# Nanobody substitutions against a molybdopterin synthase sulfur carrier subunit

The target is a bacterial molybdopterin synthase sulfur carrier subunit.

Target sequence: MKQIKMLYFAKLKEETGVDSETVSTSAHTAANLYDELRDRYLFSLDSSVTQVAINEEFATMNTELTDGDQVVFIPPVAGG

Starting nanobody, numbered sequentially like the target: EVQLVESGGGLVQAGGSLRLSCVASGISIKRSIIAWYRQPPGNERDWVATIISRSANYADSVKGRFTVSRDNAKNTLYLQMNSLEPEDTATYYCWDFRQDIWGQGTLVTVSS

Predicted starting complex, target first:
């Protein structure tokens, strides 16, 4: 189990109802973690349209998570 | 209060270059996640680029032609646009992800 510091903004903050949380997870990649949280909070957008930042740098959804990582998911702004 | 103000738009011929500015107030650009979006006439807003810390991502349509940078002393984000094409014609907006706010936009017109 890894401890991941989640920060939530924009649509994801609305959907989770919190600014941040520490998540205990066995997810291997950022995409796996996103899908776990999507199932938990019923995020409207899937991982294929969402970008991720790990420790204040852009990563890919295939990036492997490390214990203590800070993760921010950056969904697209709808339509405009 | 948090505010973003874009500038630097104008008319440019295809193949030309233009640099847009996004000046922030009420937040520090250094610690922000800021994106450029563009809205072509009669179309929806499209993602262009996002910067966090020293890392940036770009839409495939602009990779190699557009570069995002910032000047922390001026609290300003830049979008350097090179090899412009008529398809790049749009109103360009900067957007702060953490505050969920937009600037007013600056119009870029690329003529053939």

All structures and outcomes here are computed, and none rests on a binding measurement.

## S53D

The CDR2 substitution S53D leaves predicted binding about the same. The binder's serine only grazes target E56, and aspartate puts a negative charge near that glutamate. Repulsion might be expected, but little cost is apparent at this marginal contact. The starting nanobody remains the best design so far.

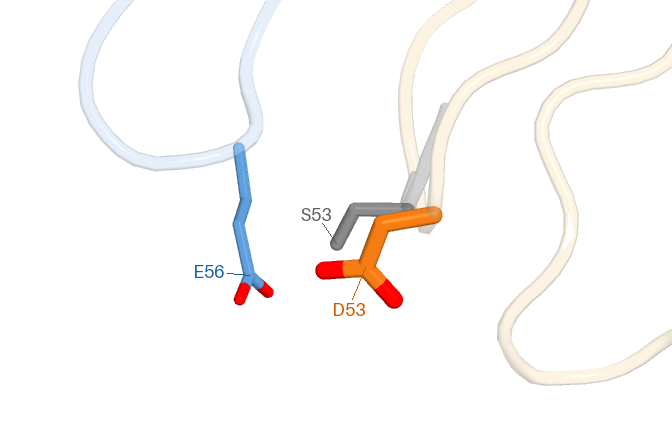
S53D beside target E56, with the old side chain in gray, the new one in orange and target residues in blue. The close-ups each come from a single predicted structure, whose polar contacts are dashed; only those that persist from model to model count as bonds in the text.

## F97D

F97D, in CDR3, is predicted to weaken binding. The phenylalanine lies against a nonpolar patch formed by target F9, A10, V72, I74 and P75, whereas the aspartate candidate has no reliable pose. A short, charged side chain is probably a poor cover for this surface, and F97 stays.

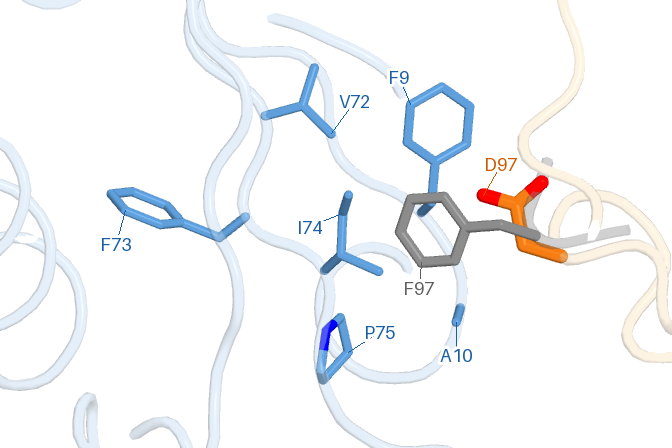
F97D with target F9, A10, V72, F73, I74 and P75.

## I52V and N57R

Together, I52V and N57R in CDR2 are computed to be roughly neutral. Isoleucine rests on target A53, E56 and F58, and the smaller valine on E57 and F58. Arginine keeps the asparagine's contact with target F58 but trades a hydrogen bond to Q51 for one to the backbone of A59. Binder D100 also comes to touch target A10. The gains and losses may cancel, and neither substitution is kept.

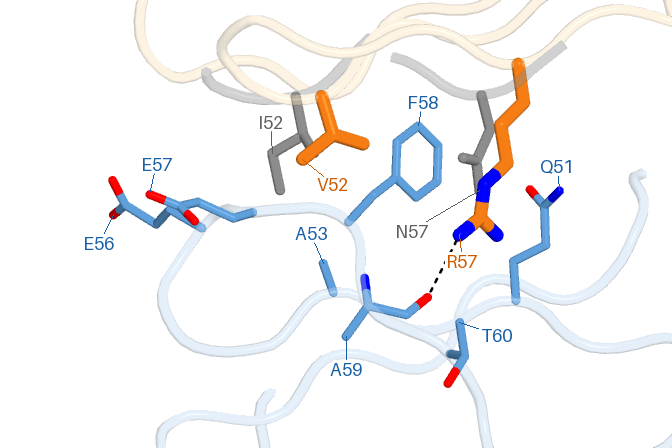
I52V and N57R with target Q51, A53, E56, E57, F58, A59 and T60.

## I51K

Predicted binding changes little with I51K in CDR2. The isoleucine merely brushes target F58, and lysine finds no lasting contact, which suggests a peripheral position. Binder W47 loses its packing against target Q51 at no evident cost. The substitution is not adopted.

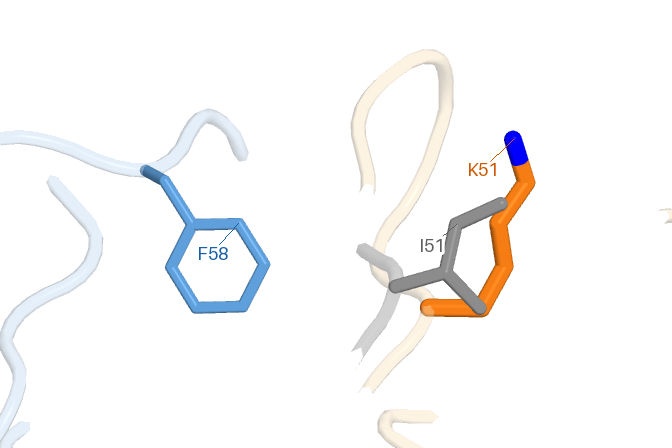
I51K near target F58.

## S53A and S55G

The CDR2 pair S53A and S55G brings no clear predicted gain or loss. Binder S55 packs against target E57 and hydrogen-bonds to the backbone of F58, while glycine retains only a faint contact with F58. Alanine 53, however, sits more fully on target E56 than serine does, and binder R54 gains a backbone hydrogen bond with E56 and a salt bridge with E57. These contacts may compensate for the missing serine. The starting design stands.

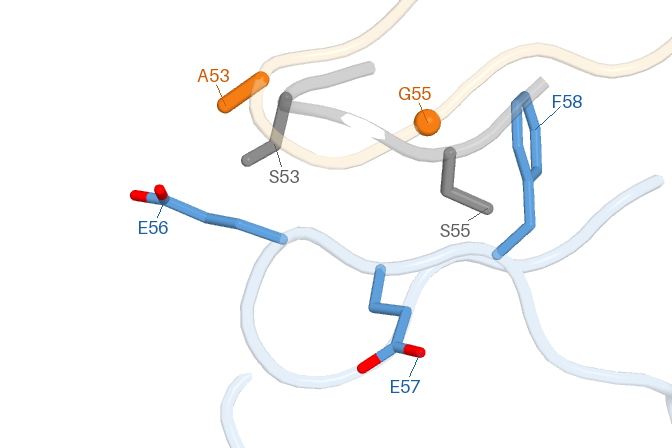
S53A and S55G with target E56, E57 and F58.

## A56I and R98N

Combining A56I in CDR2 with R98N in CDR3 is computed to be favorable. Binder residue 56 skims target F58 before and after, and residue 98 packs against target F9 as either arginine or asparagine. The contacts thus leave the gain unexplained, and neither substitution can be credited alone. Both are carried forward in the new best design so far.

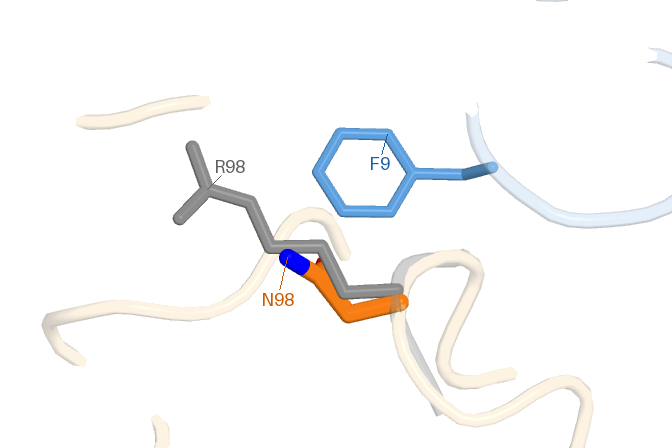
R98N beside target F9.

## I33V and S55Y

A large predicted loss follows from I33V in CDR1 with S55Y in CDR2. In the best design so far, binder I33 lightly touches target V72 and I74, and S55 holds the target's E57 and F58. The candidate cannot be placed with confidence. Valine trims a weak contact while tyrosine adds considerable bulk at a close one, but this pair alone cannot separate their effects. Both are dropped.

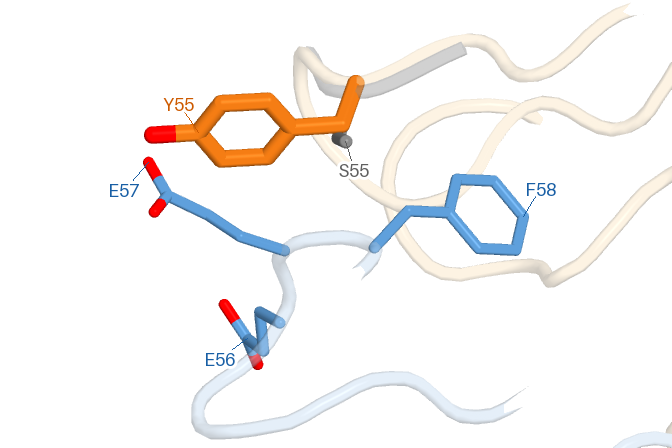
S55Y with target E56, E57 and F58, the variant laid onto the earlier design's pose.

## S55Y

On its own, S55Y is predicted to weaken binding greatly. The serine's packing on target E57 and hydrogen bond to the F58 backbone give way to an uncertain pose. Tyrosine therefore suffices for a large loss without I33V, possibly because its ring cannot fit so near the target backbone. Serine is retained.

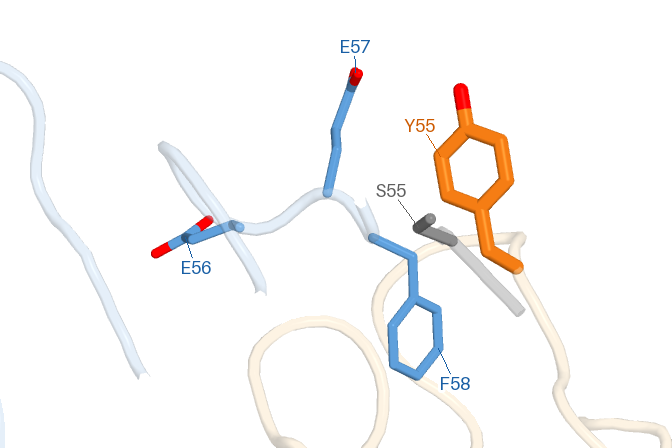
S55Y with target E56, E57 and F58.

## S53D and N98G

S53D in CDR2 with N98G in CDR3 is computed to be unfavorable. Binder S53 grazes target E56 and N98 leans on target F9, but the candidate yields no dependable pose. Because S53D is about neutral in the starting design, suspicion falls on glycine, which removes the side chain against F9 and may loosen the loop. The backgrounds differ, so this remains an inference. Neither is kept.

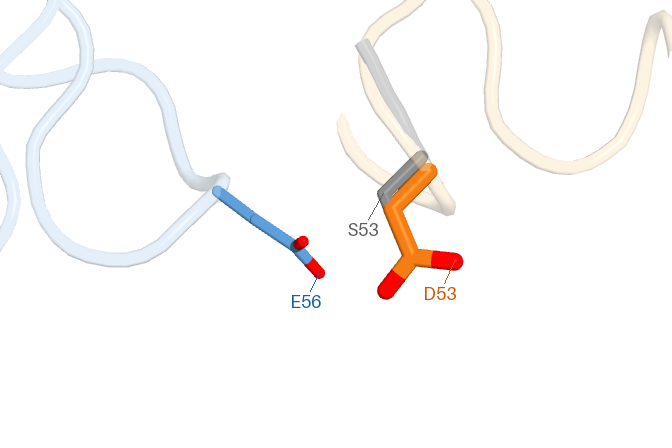
S53D beside target E56.

## S55A

S55A is computed to be strongly unfavorable. Serine's contacts with target E57 and F58 are replaced by no trustworthy pose, although alanine differs only in lacking the hydroxyl. Bulk alone thus cannot explain this position's sensitivity, and the hydrogen bond probably matters. Glycine, tolerated alongside S53A, may escape through its flexibility and the accompanying binder R54 contacts. S55 stays.

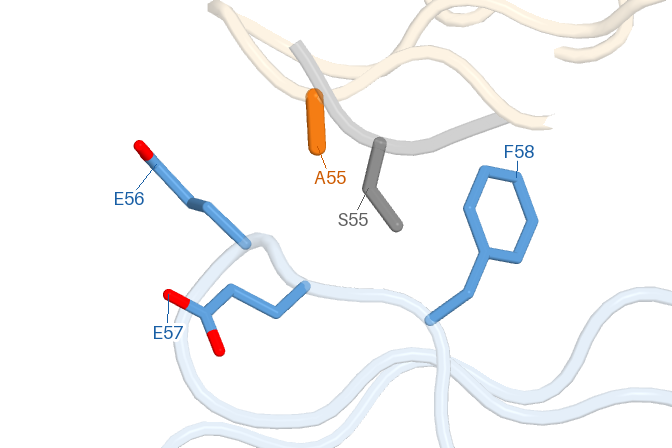
S55A with target E56, E57 and F58.

## D100E

D100E, in CDR3, gives a large predicted gain. The aspartate lies near the like charge of target E14, whereas the longer glutamate packs against target A10. Binder I33 gains contact with target F9, and binder S53 with E56. Binder F97 leaves target F9, A10 and P75 and picks up V77. The extra methylene may ease the repulsion and let the loops resettle. This candidate becomes the best design so far.

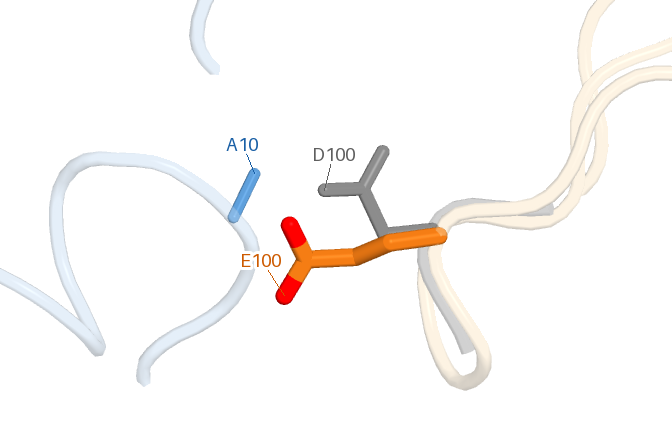
D100E beside target A10.

## S55V

With S55V, binding is predicted to weaken sharply. No reliable pose succeeds the serine's hold on target E57 and F58. Valine has no side-chain group for hydrogen bonding, and its branching may restrict the CDR2 backbone. It is discarded.

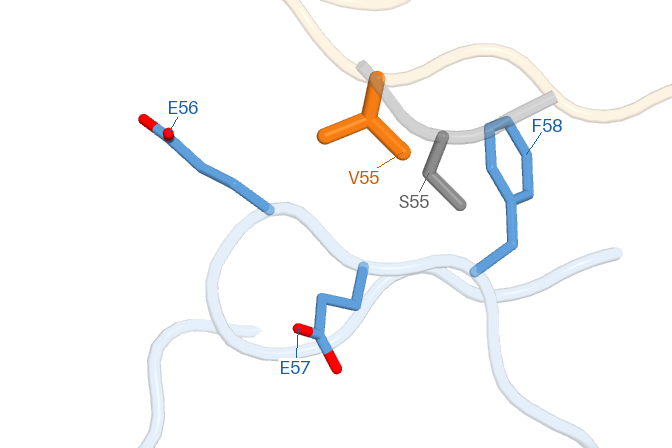
S55V with target E56, E57 and F58.

## I33D and S53R

I33D in CDR1 and S53R in CDR2 together produce a large predicted loss. Aspartate still meets target F9, putting a charge where isoleucine offers a nonpolar surface. Arginine abandons the serine's contact with target E56 and hydrogen-bonds to the backbone of Y8.

The pose shifts, so that binder I52 gains target F9 and I74 but loses A53, and binder S55 gains E56. In the framework, Y37 loses its hydrogen bond to the backbone of target V77, and W47 leaves target Q51. The new contacts apparently fail to repay these losses, though neither substitution can be singled out. Both are rejected.

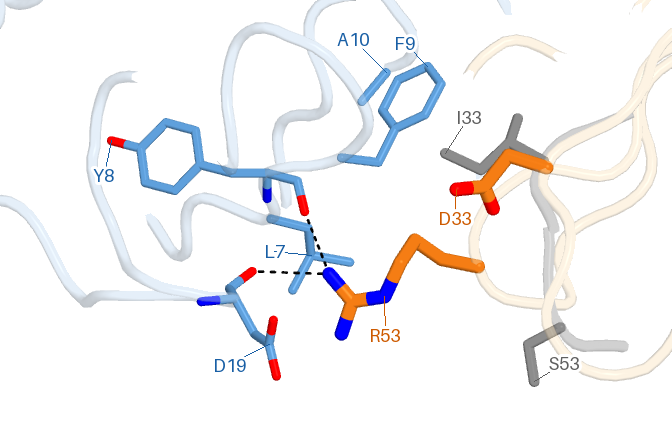
I33D and S53R with target L7, Y8, F9, A10 and D19, the old binder laid onto the new pose.

## S55F

S55F is computed to be highly unfavorable. As with tyrosine, the serine's contacts with target E57 and F58 give way to an unresolved pose. Phenylalanine probably combines the drawbacks of a bulky ring and a missing hydroxyl, and serine is kept.

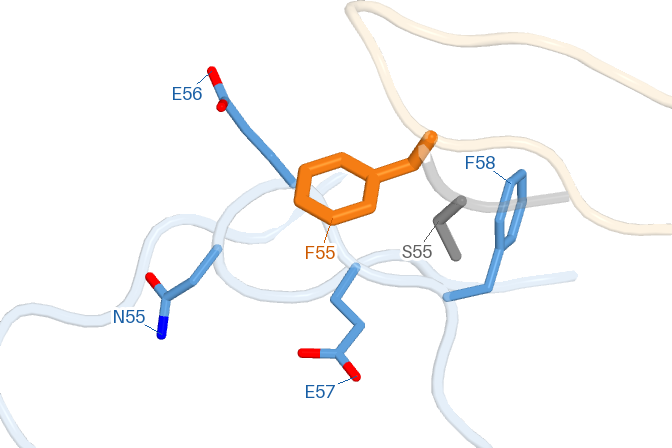
S55F with target N55, E56, E57 and F58.

## S32D

The CDR1 substitution S32D is predicted to strengthen binding. Neither serine nor aspartate touches the target steadily, so the effect appears indirect. Binder E100 moves off target A10 to form a salt bridge with K13, and binder F97 regains target F9. These changes could account for the gain, although the contacts do not show how residue 32 causes them. S32D joins the best design so far.

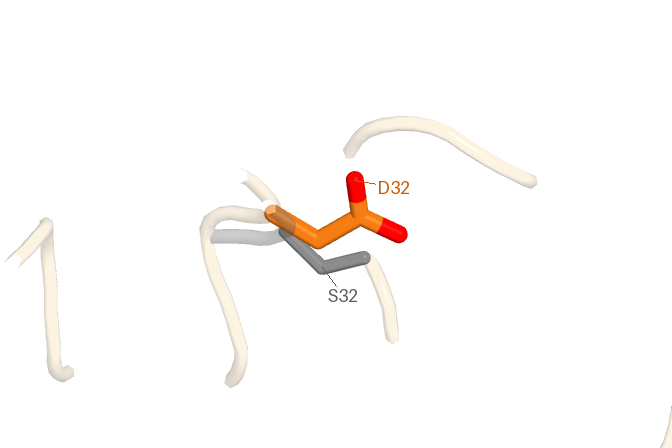
S32D, with no target residue close enough to be drawn.

## E100N

For E100N, the result is a large predicted loss. The glutamate forms a salt bridge with target K13, while the shorter, neutral asparagine has no stable target contact. Binder I33 also loses target F9, binder S53 loses E56, and binder F97 exchanges V77 for P75. This partly reverses the changes seen with D100E, suggesting that glutamate's reach matters as well as its charge. E100 stays.

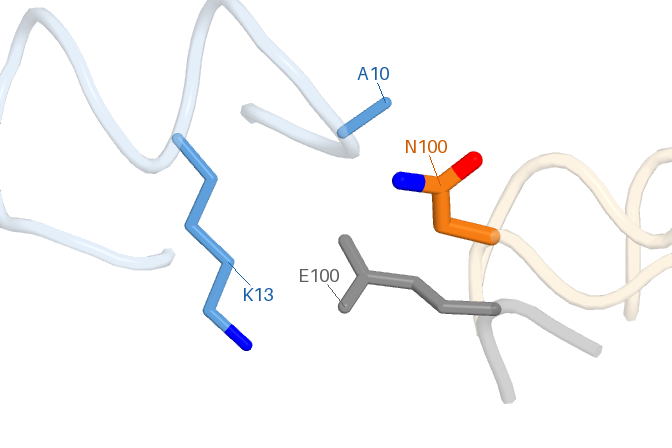
E100N with target A10 and K13.

## T50D

T50D, in CDR2, is predicted to weaken binding substantially. The threonine packs against target F58, and the aspartate candidate lacks a credible pose. Burying a carboxylate against an aromatic ring is likely to be costly, and threonine is retained.

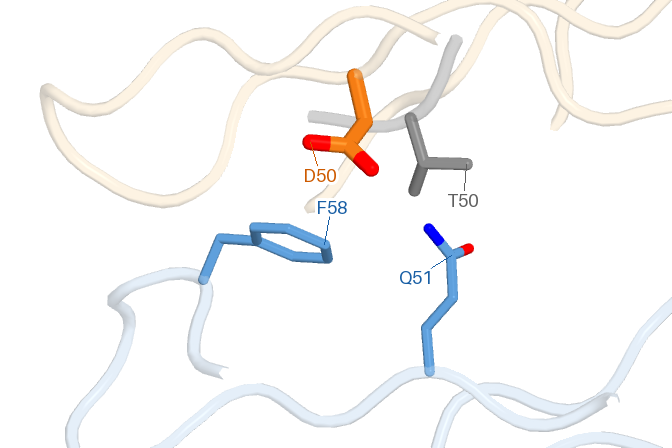
T50D with target Q51 and F58.

## I52F and N98Q

I52F in CDR2 with N98Q in CDR3 amounts to a predicted loss. Phenylalanine keeps the isoleucine's contacts with target A53, E56 and F58 and adds V72, while glutamine, like asparagine, rests on target F9. Binder S55 gains packing on F58. However, binder F97 loses target F9, and the salt bridge from binder E100 to target K13 disappears. These losses seem to outweigh the added packing, with neither substitution isolated as the cause. The pair is not kept.

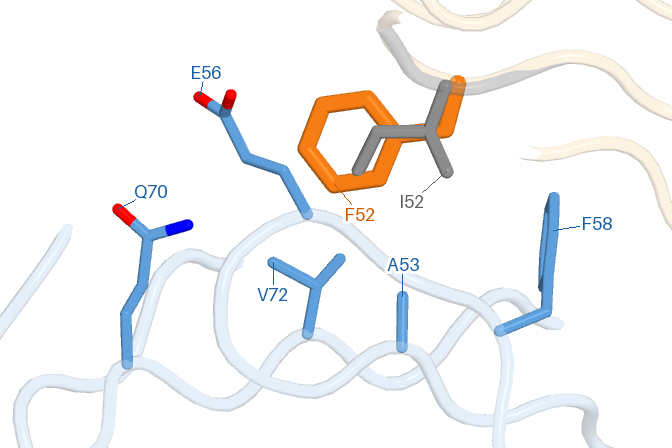
I52F with target A53, E56, F58, Q70 and V72.

## S32D, A56I, R98N and D100E combined

The best design overall carries S32D, A56I, R98N and D100E. It is predicted to bind much more strongly than the starting nanobody, with a confidently modelled interface.

Final sequence: EVQLVESGGGLVQAGGSLRLSCVASGISIKRDIIAWYRQPPGNERDWVATIISRSINYADSVKGRFTVSRDNAKNTLYLQMNSLEPEDTATYYCWDFNQEIWGQGTLVTVSS

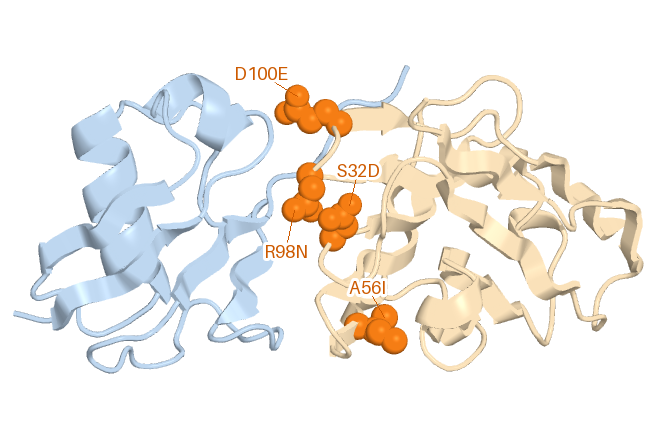
The final complex, with the target in pale blue, the binder in pale orange and the side chains that differ from the start as orange spheres.

## What the target wants from a binder

The predictions favor nonpolar cover for target F9, I74 and V77, supplied by binder F97 and I33, with N98 also against F9. Binder W95 and W102 pack on V77, Y37 hydrogen-bonds to its backbone, and W47 rests on target Q51, although these positions are not varied here.

Around target F58, the favored arrangement has uncharged T50 and I52 for packing, N57 hydrogen-bonded to target Q51, and a small, polar serine at binder position 55 against the target backbone. Near target K13, the predictions prefer glutamate at binder position 100 to the shorter aspartate or asparagine, helped indirectly by aspartate at 32.

They disfavor aspartate at binder positions 50 and 97, and alanine, valine, phenylalanine or tyrosine at 55. The pairs I33D with S53R, S53D with N98G, and I52F with N98Q are also computed to be unfavorable. Added contacts appear to offer little when they come at the expense of the framework contacts or the salt bridge to target K13.